Biochemist: The target is a surface-adhesin protein E-like domain-containing protein from Silvimonas: MLPLLLATTLFSLDGTNQIDMDSVKRMGNVVTVRMATSGLKLDKDPRIANALSDLELDCTAHKARIVDSFYFDQGYKLVNKTPPHDSKLTPYTDDSVFALVEAKLCDVPALLPAPAPASTK

The starting nanobody, numbered sequentially like the target, is: QVQLVESGGGLVQAGGSLRLSCAASGFTSSIATMAWYRQAPGKEREWVAAIFTSDGDTRYADSVKGRFTISRDNAKNTVYLQMNSLKPEDTAVYYCNVRKIRGLFNLRSYWGQGTQVTVSA

The predicted pose of the binder on its target:
Amino acid sequence: MLPLLLATTLFSLDGTNQIDMDSVKRMGNVVTVRMATSGLKLDKDPRIANALSDLELDCTAHKARIVDSFYFDQGYKLVNKTPPHDSKLTPYTDDSVFALVEAKLCDVPALLPAPAPASTK
Amino acid sequence: QVQLVESGGGLVQAGGSLRLSCAASGFTSSIATMAWYRQAPGKEREWVAAIFTSDGDTRYADSVKGRFTISRDNAKNTVYLQMNSLKPEDTAVYYCNVRKIRGLFNLRSYWGQGTQVTVSA
């Protein structure tokens, strides 16, 4: 069990990024979820090794935001908390983890995060 | 050195079947998703199907649901697309896609060079 997520059903995206499936809340087209990330090496703060992020996604508008982020060192001590940059949902690209979270959690399967062809052509 | 090599494309009559393969090599860390996209002449590239590598969960575009099946051989790091009941509108270049999560909230996409599928009436 990831030390930052207690007694919950986890879905691992890639071994270092985990979704807390029991944290999922749905309000109309909007989904909120907690995500844990480990193994970080961030240029802005080299102390940061782990994060918890509260995410909010609009499954129909293809928009998201980070509600809160909590940053931890290698020993899981809190070293920073960053409030959301913007209180409003904003569009995200296929180069964002939000595209994978949308594909996993939105009721309209995978159509919303598709396509990335504009970013690759 | 990352490589994605598609195979299995060709010419087939409507109602027929094809099986596409994509061999992925050179990945040093966990893959989050493997997917197929396609691009028909004069159209934007569109998503077709995806598979989450951690649990094998699959997603399909509505236009192929029930006809196409994505699957994965974890031991060979190979993804397949079984295409049944093919229609002329399935004619396209089919691209393999792999996505990895990099750092916090970023995805990195890798693309194959594509394989042509042509469905004649």

Structural biologist: The structures, and whether a change strengthens, weakens or preserves binding, are all computed rather than measured.

Biochemist: Briefly, how does D55N+D57N in the binder change binding?

Structural biologist: It sharply erodes predicted binding. Both aspartates form salt bridges with target K104, and D55 also rests against target F11. The variant has no reliable pose. Asparagine keeps the size but removes the charge, suggesting that this lysine needs an acidic partner.

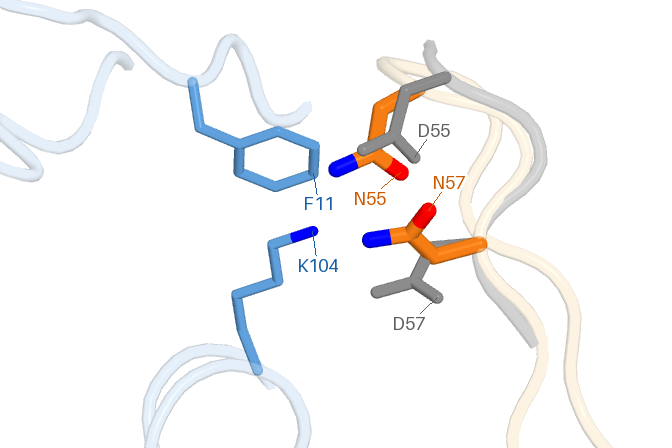
D55N+D57N laid onto the earlier pose near target F11 and K104, with old side chains gray, new ones orange and target residues blue. Throughout, dashed lines are the polar contacts of just the one model drawn; some don't hold up in repeat predictions, and the text doesn't count them.

Biochemist: Is S54L+R59M expected to enhance or reduce affinity?

Structural biologist: It is expected to reduce it greatly. Binder S54 hydrogen-bonds to the target backbone at S12, and R59 does so at A103 and K104. Neither new side chain can donate such bonds, which may explain why no convincing pose emerges.

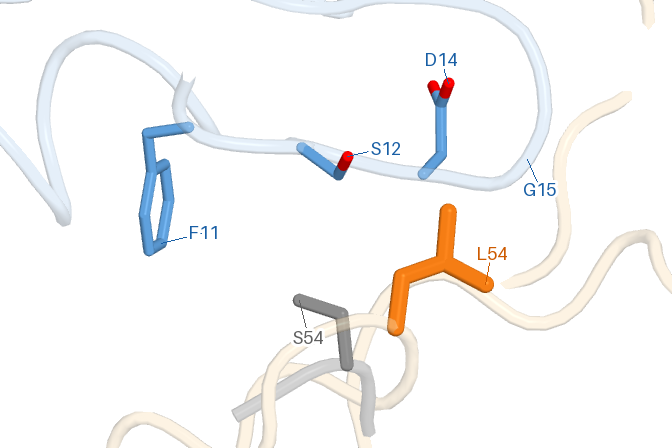
S54L beside target F11, S12 and D14.

Biochemist: Is binding gained or reduced with R59H+L107N?

Structural biologist: Much reduced, in the prediction. Binder L107 lies against target D95, S96, V97 and L100, with a backbone hydrogen bond to D95. Asparagine may cover that patch poorly, and histidine may fall short of the backbone that R59 reaches, but the variant cannot be placed reliably.

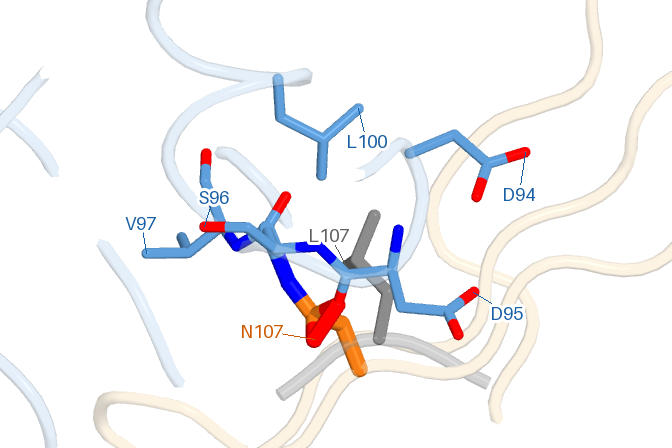
L107N near target D95, V97 and L100.

Biochemist: True or false: S30R+I101M makes a weaker binder.

Structural biologist: False, it is predicted to be stronger and becomes the working design. Binder R30 loses serine's hydrogen bond to the target D14 backbone but touches both D14 and G15. M101 keeps target D14, N17 and V97 while releasing L13 and L100. Elsewhere, a little packing is lost, but binder R99 and S109 gain hydrogen bonds to the target's D94 backbone and D95, respectively. Those may account for the gain, though neither substitution can be credited alone.

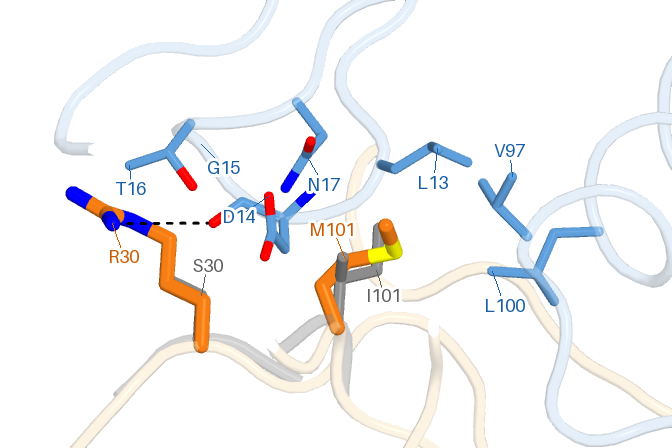
S30R+I101M with target D14, G15, N17 and V97.

Biochemist: Does R59K+L107F reduce the new working design's affinity?

Structural biologist: Yes, computed affinity falls steeply, and no dependable pose remains. Lysine keeps the charge but may not reproduce arginine's hydrogen bonds to target A103 and K104. Phenylalanine stays hydrophobic but presents a different shape to target V97 and L100. Either could be responsible.

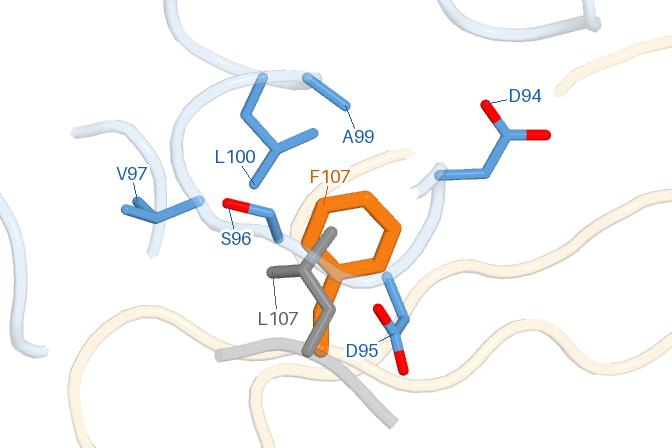
L107F beside target D95, V97 and L100.

Biochemist: Would you keep or drop R30S+L107F?

Structural biologist: Drop it; predicted binding suffers badly. The variant removes the arginine touching target D14 and G15, and its own contacts are uncertain. The starting design tolerates serine there, so suspicion falls on L107F, although it is not isolated.

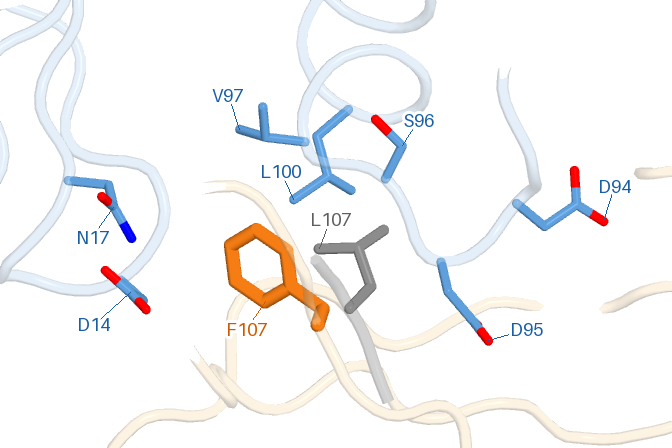
L107F with target D14, N17, V97 and L100.

Biochemist: What does D55E+F105I do to binding?

Structural biologist: It severely erodes modelled binding. Binder F105 nestles among target M35, S53, I66 and V97, whereas isoleucine retains only V97, including the backbone hydrogen bond. E55 keeps target F11 and bonds to the S12 backbone, but loses the K104 salt bridge. The pose shifts, and the lost packing and charge pairing plausibly outweigh the new contacts.

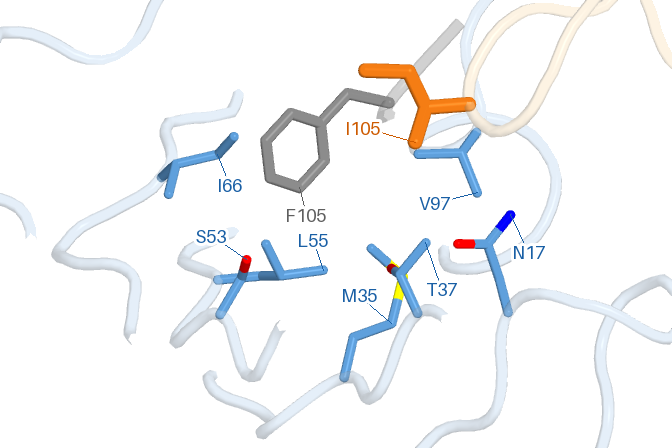
F105I among target M35, S53, I66 and V97.

Biochemist: Should we expect R30D+L107H to enhance or reduce affinity?

Structural biologist: Expect a large reduction, with no trustworthy pose. Aspartate replaces an arginine next to target D14, so repulsion is possible. Histidine may also be a poor substitute for leucine against target V97 and L100.

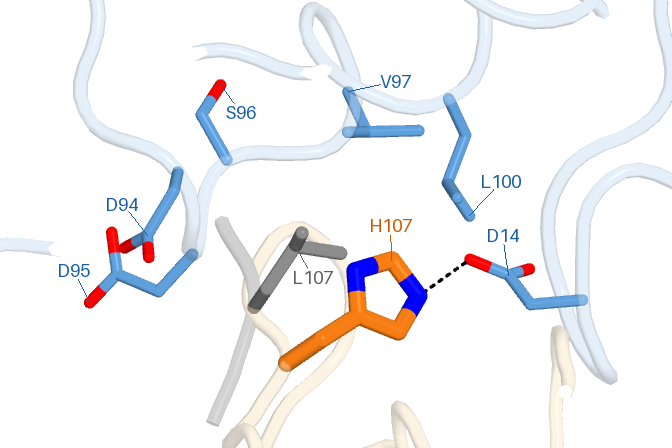
L107H near target D14, V97 and L100.

Biochemist: With R59A+F105P, is binding gained or reduced?

Structural biologist: Heavily reduced, by prediction. Alanine removes the side chain that bonds to target A103 and K104. Proline removes the aromatic ring against target M35 and I66, and may disturb the backbone pairing with V97. Without a credible pose, these remain inferences.

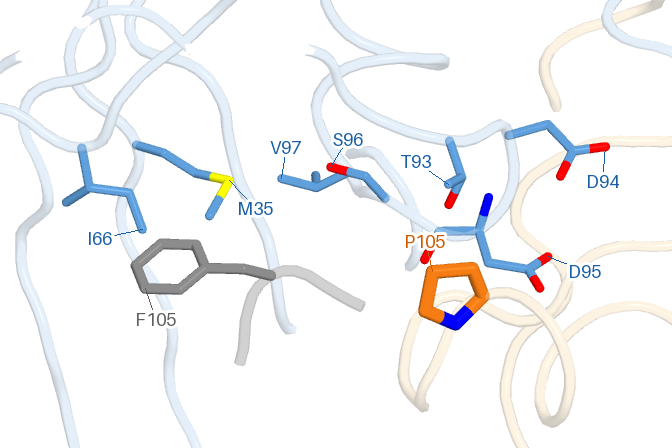
F105P laid onto the earlier pose near target M35, I66 and V97.

Biochemist: True or false: R99Y+N106D weakens the binder.

Structural biologist: True, it is predicted to be far weaker, with no clear placement. Binder R99 forms a salt bridge with target D94 and bonds to its backbone, while N106 only grazes target D95 and V97. Removing a positive charge and adding a negative one probably suits this acidic loop poorly.

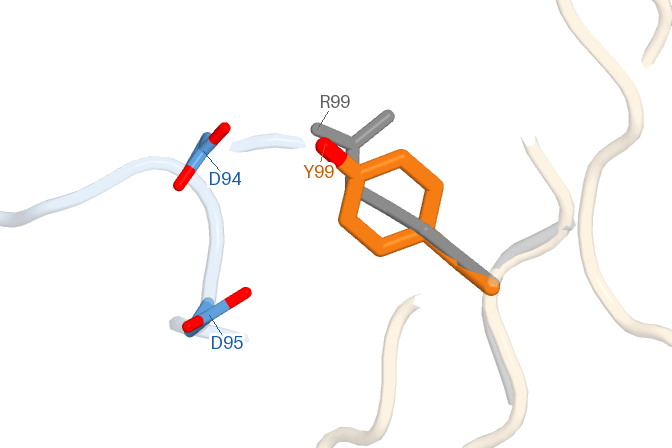
R99Y laid onto the earlier pose beside target D94 and D95.

Biochemist: Does I31V+L104T lower affinity?

Structural biologist: Yes, predicted affinity drops a long way. Binder I31 only brushes target L13, and valine finds no steady partner. Binder L104 leans on target T37 and Y71; threonine instead touches L40 and bonds through its backbone to N17. The pose shifts, breaking binder D55's salt bridge to target K104 and R99's hydrogen bond to target D94, so the damage may be indirect.

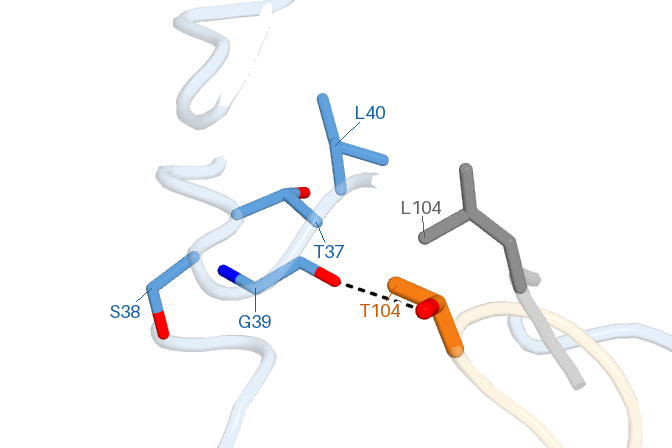
L104T near target T37 and L40, with the old binder laid onto the new pose.

Biochemist: Is F105L+L107H one to keep or drop?

Structural biologist: Drop it; computed binding suffers greatly. Both original residues grip target V97. Leucine may underfill the phenylalanine's site, and histidine again alters the packing against target L100, but the pose is too uncertain to confirm either idea.

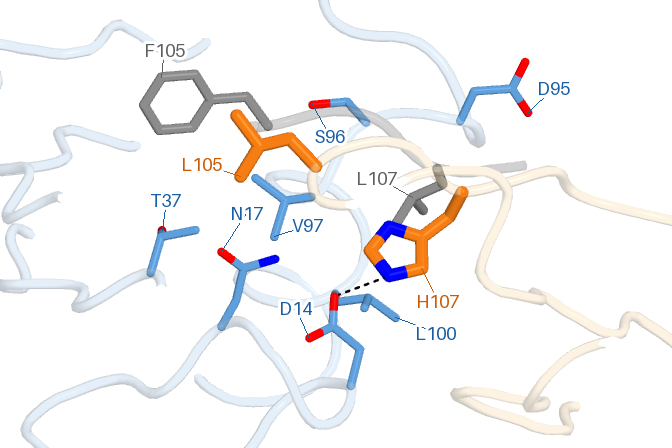
F105L+L107H with target T37, D95, V97 and L100.

Biochemist: How does F105Y+N106A affect binding?

Structural biologist: It leaves predicted binding about as it is, so the working design stands. Tyrosine preserves phenylalanine's contacts and adds hydrogen bonds to target S53 and S69, perhaps just repaying the cost of taking its hydroxyl out of water. Alanine, like the asparagine before it, merely skims target D95 and V97.

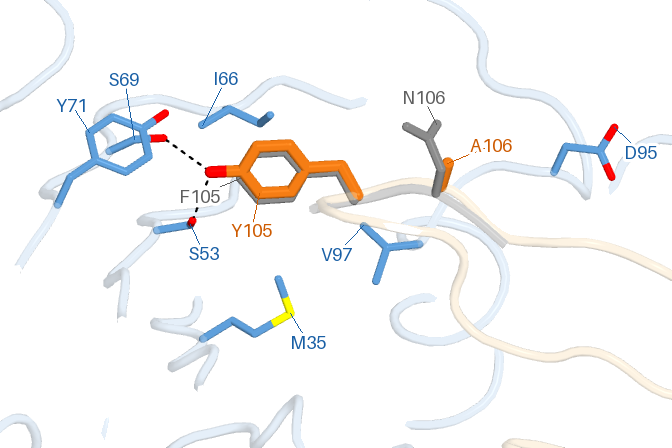
F105Y+N106A among target S53, I66, S69, D95 and V97.

Biochemist: Is M101F+L107Y expected to be affinity-enhancing or affinity-reducing?

Structural biologist: It is expected to be enhancing, and both substitutions join the working design. Binder Y107 keeps the packing against target V97 and L100 and the backbone bond to D95, while adding hydrogen bonds to D14 and N17. F101 stays on target D14 and trades N17 and V97 for T16. The pose shifts, bringing binder A32 and R99 against target L100 and taking R30 off target D14.

Tyrosine's hydroxyl may explain the contrast with the L107F variants, since a bare ring cannot make those hydrogen bonds. The accompanying substitutions differ, however, so F101 may matter too.

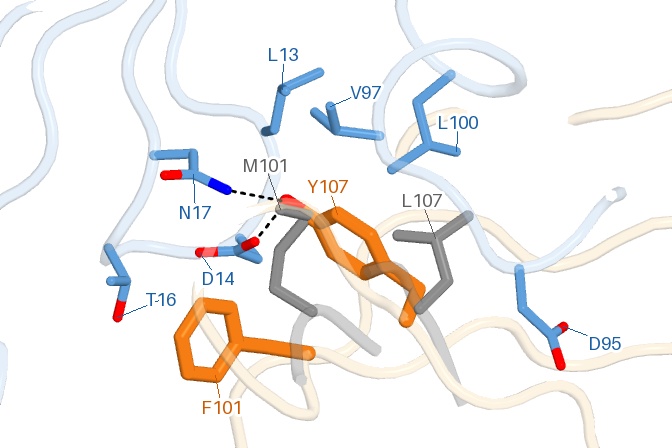
M101F+L107Y with target D14, T16, N17, V97 and L100.

Biochemist: Is binding gained or reduced by R30Y+N106Y?

Structural biologist: Reduced, according to the prediction. In the working design, binder R30 hydrogen-bonds to target T16, whereas tyrosine hardly reaches D14 or T16. Binder position 106 stays peripheral. Although R59 gains packing against target A103, A32 leaves target L100, and that loss and the missing hydrogen bond may explain the decline.

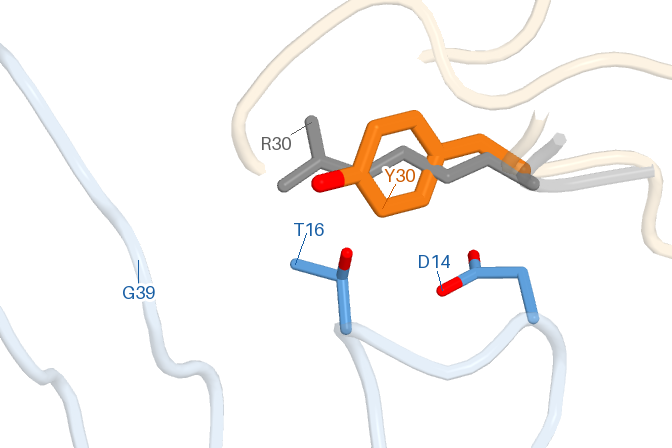
R30Y near target D14, T16 and G39.

Biochemist: Which design is best overall?

Structural biologist: The one carrying S30R+I101F+L107Y, with position 101 changed by way of methionine. It is predicted to bind better than the start, with moderate confidence in its interface.

Its sequence is: QVQLVESGGGLVQAGGSLRLSCAASGFTSRIATMAWYRQAPGKEREWVAAIFTSDGDTRYADSVKGRFTISRDNAKNTVYLQMNSLKPEDTAVYYCNVRKFRGLFNYRSYWGQGTQVTVSA

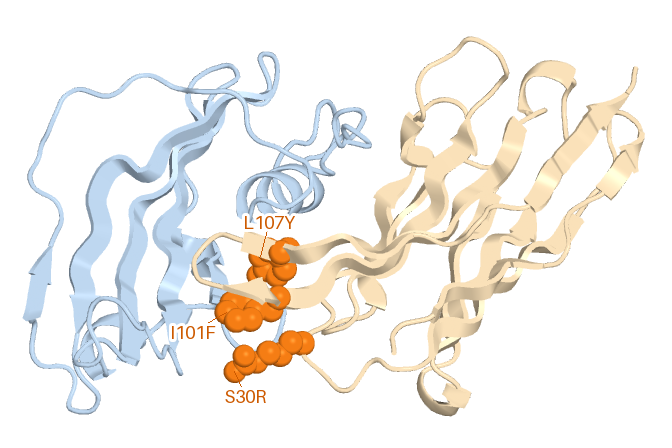
The final complex, with the target pale blue, the binder pale orange and side chains that differ from the start as orange spheres.

Biochemist: What does this target want from a binder?

Structural biologist: The predictions favor a CDR3 loop that covers target V97 and L100 while satisfying the polar residues around them. That means phenylalanine or tyrosine at binder position 105, reaching target M35, S53 and I66, and tyrosine at 107, bonding to target D14 and N17, paired with phenylalanine at 101. Positions 105 and 107 also pair with the target's backbone. Leucine at 104 supplies nonpolar contact with target T37 and L40, and arginine at 99 faces target D94.

In CDR2, they favor aspartates at 55 and 57 for target K104, with serine at 54 and arginine at 59 bonding to the target's backbone. Binder F52 packs alongside them, though it is untested. In CDR1, arginine at 30 reaches target T16.

They disfavor neutralizing the aspartate pair, replacing R59, losing the aromatic ring at 105, adding acids near target D14 or D95, and putting asparagine, histidine or phenylalanine at 107. Every variant carries two substitutions, so each preference at a single position remains an inference.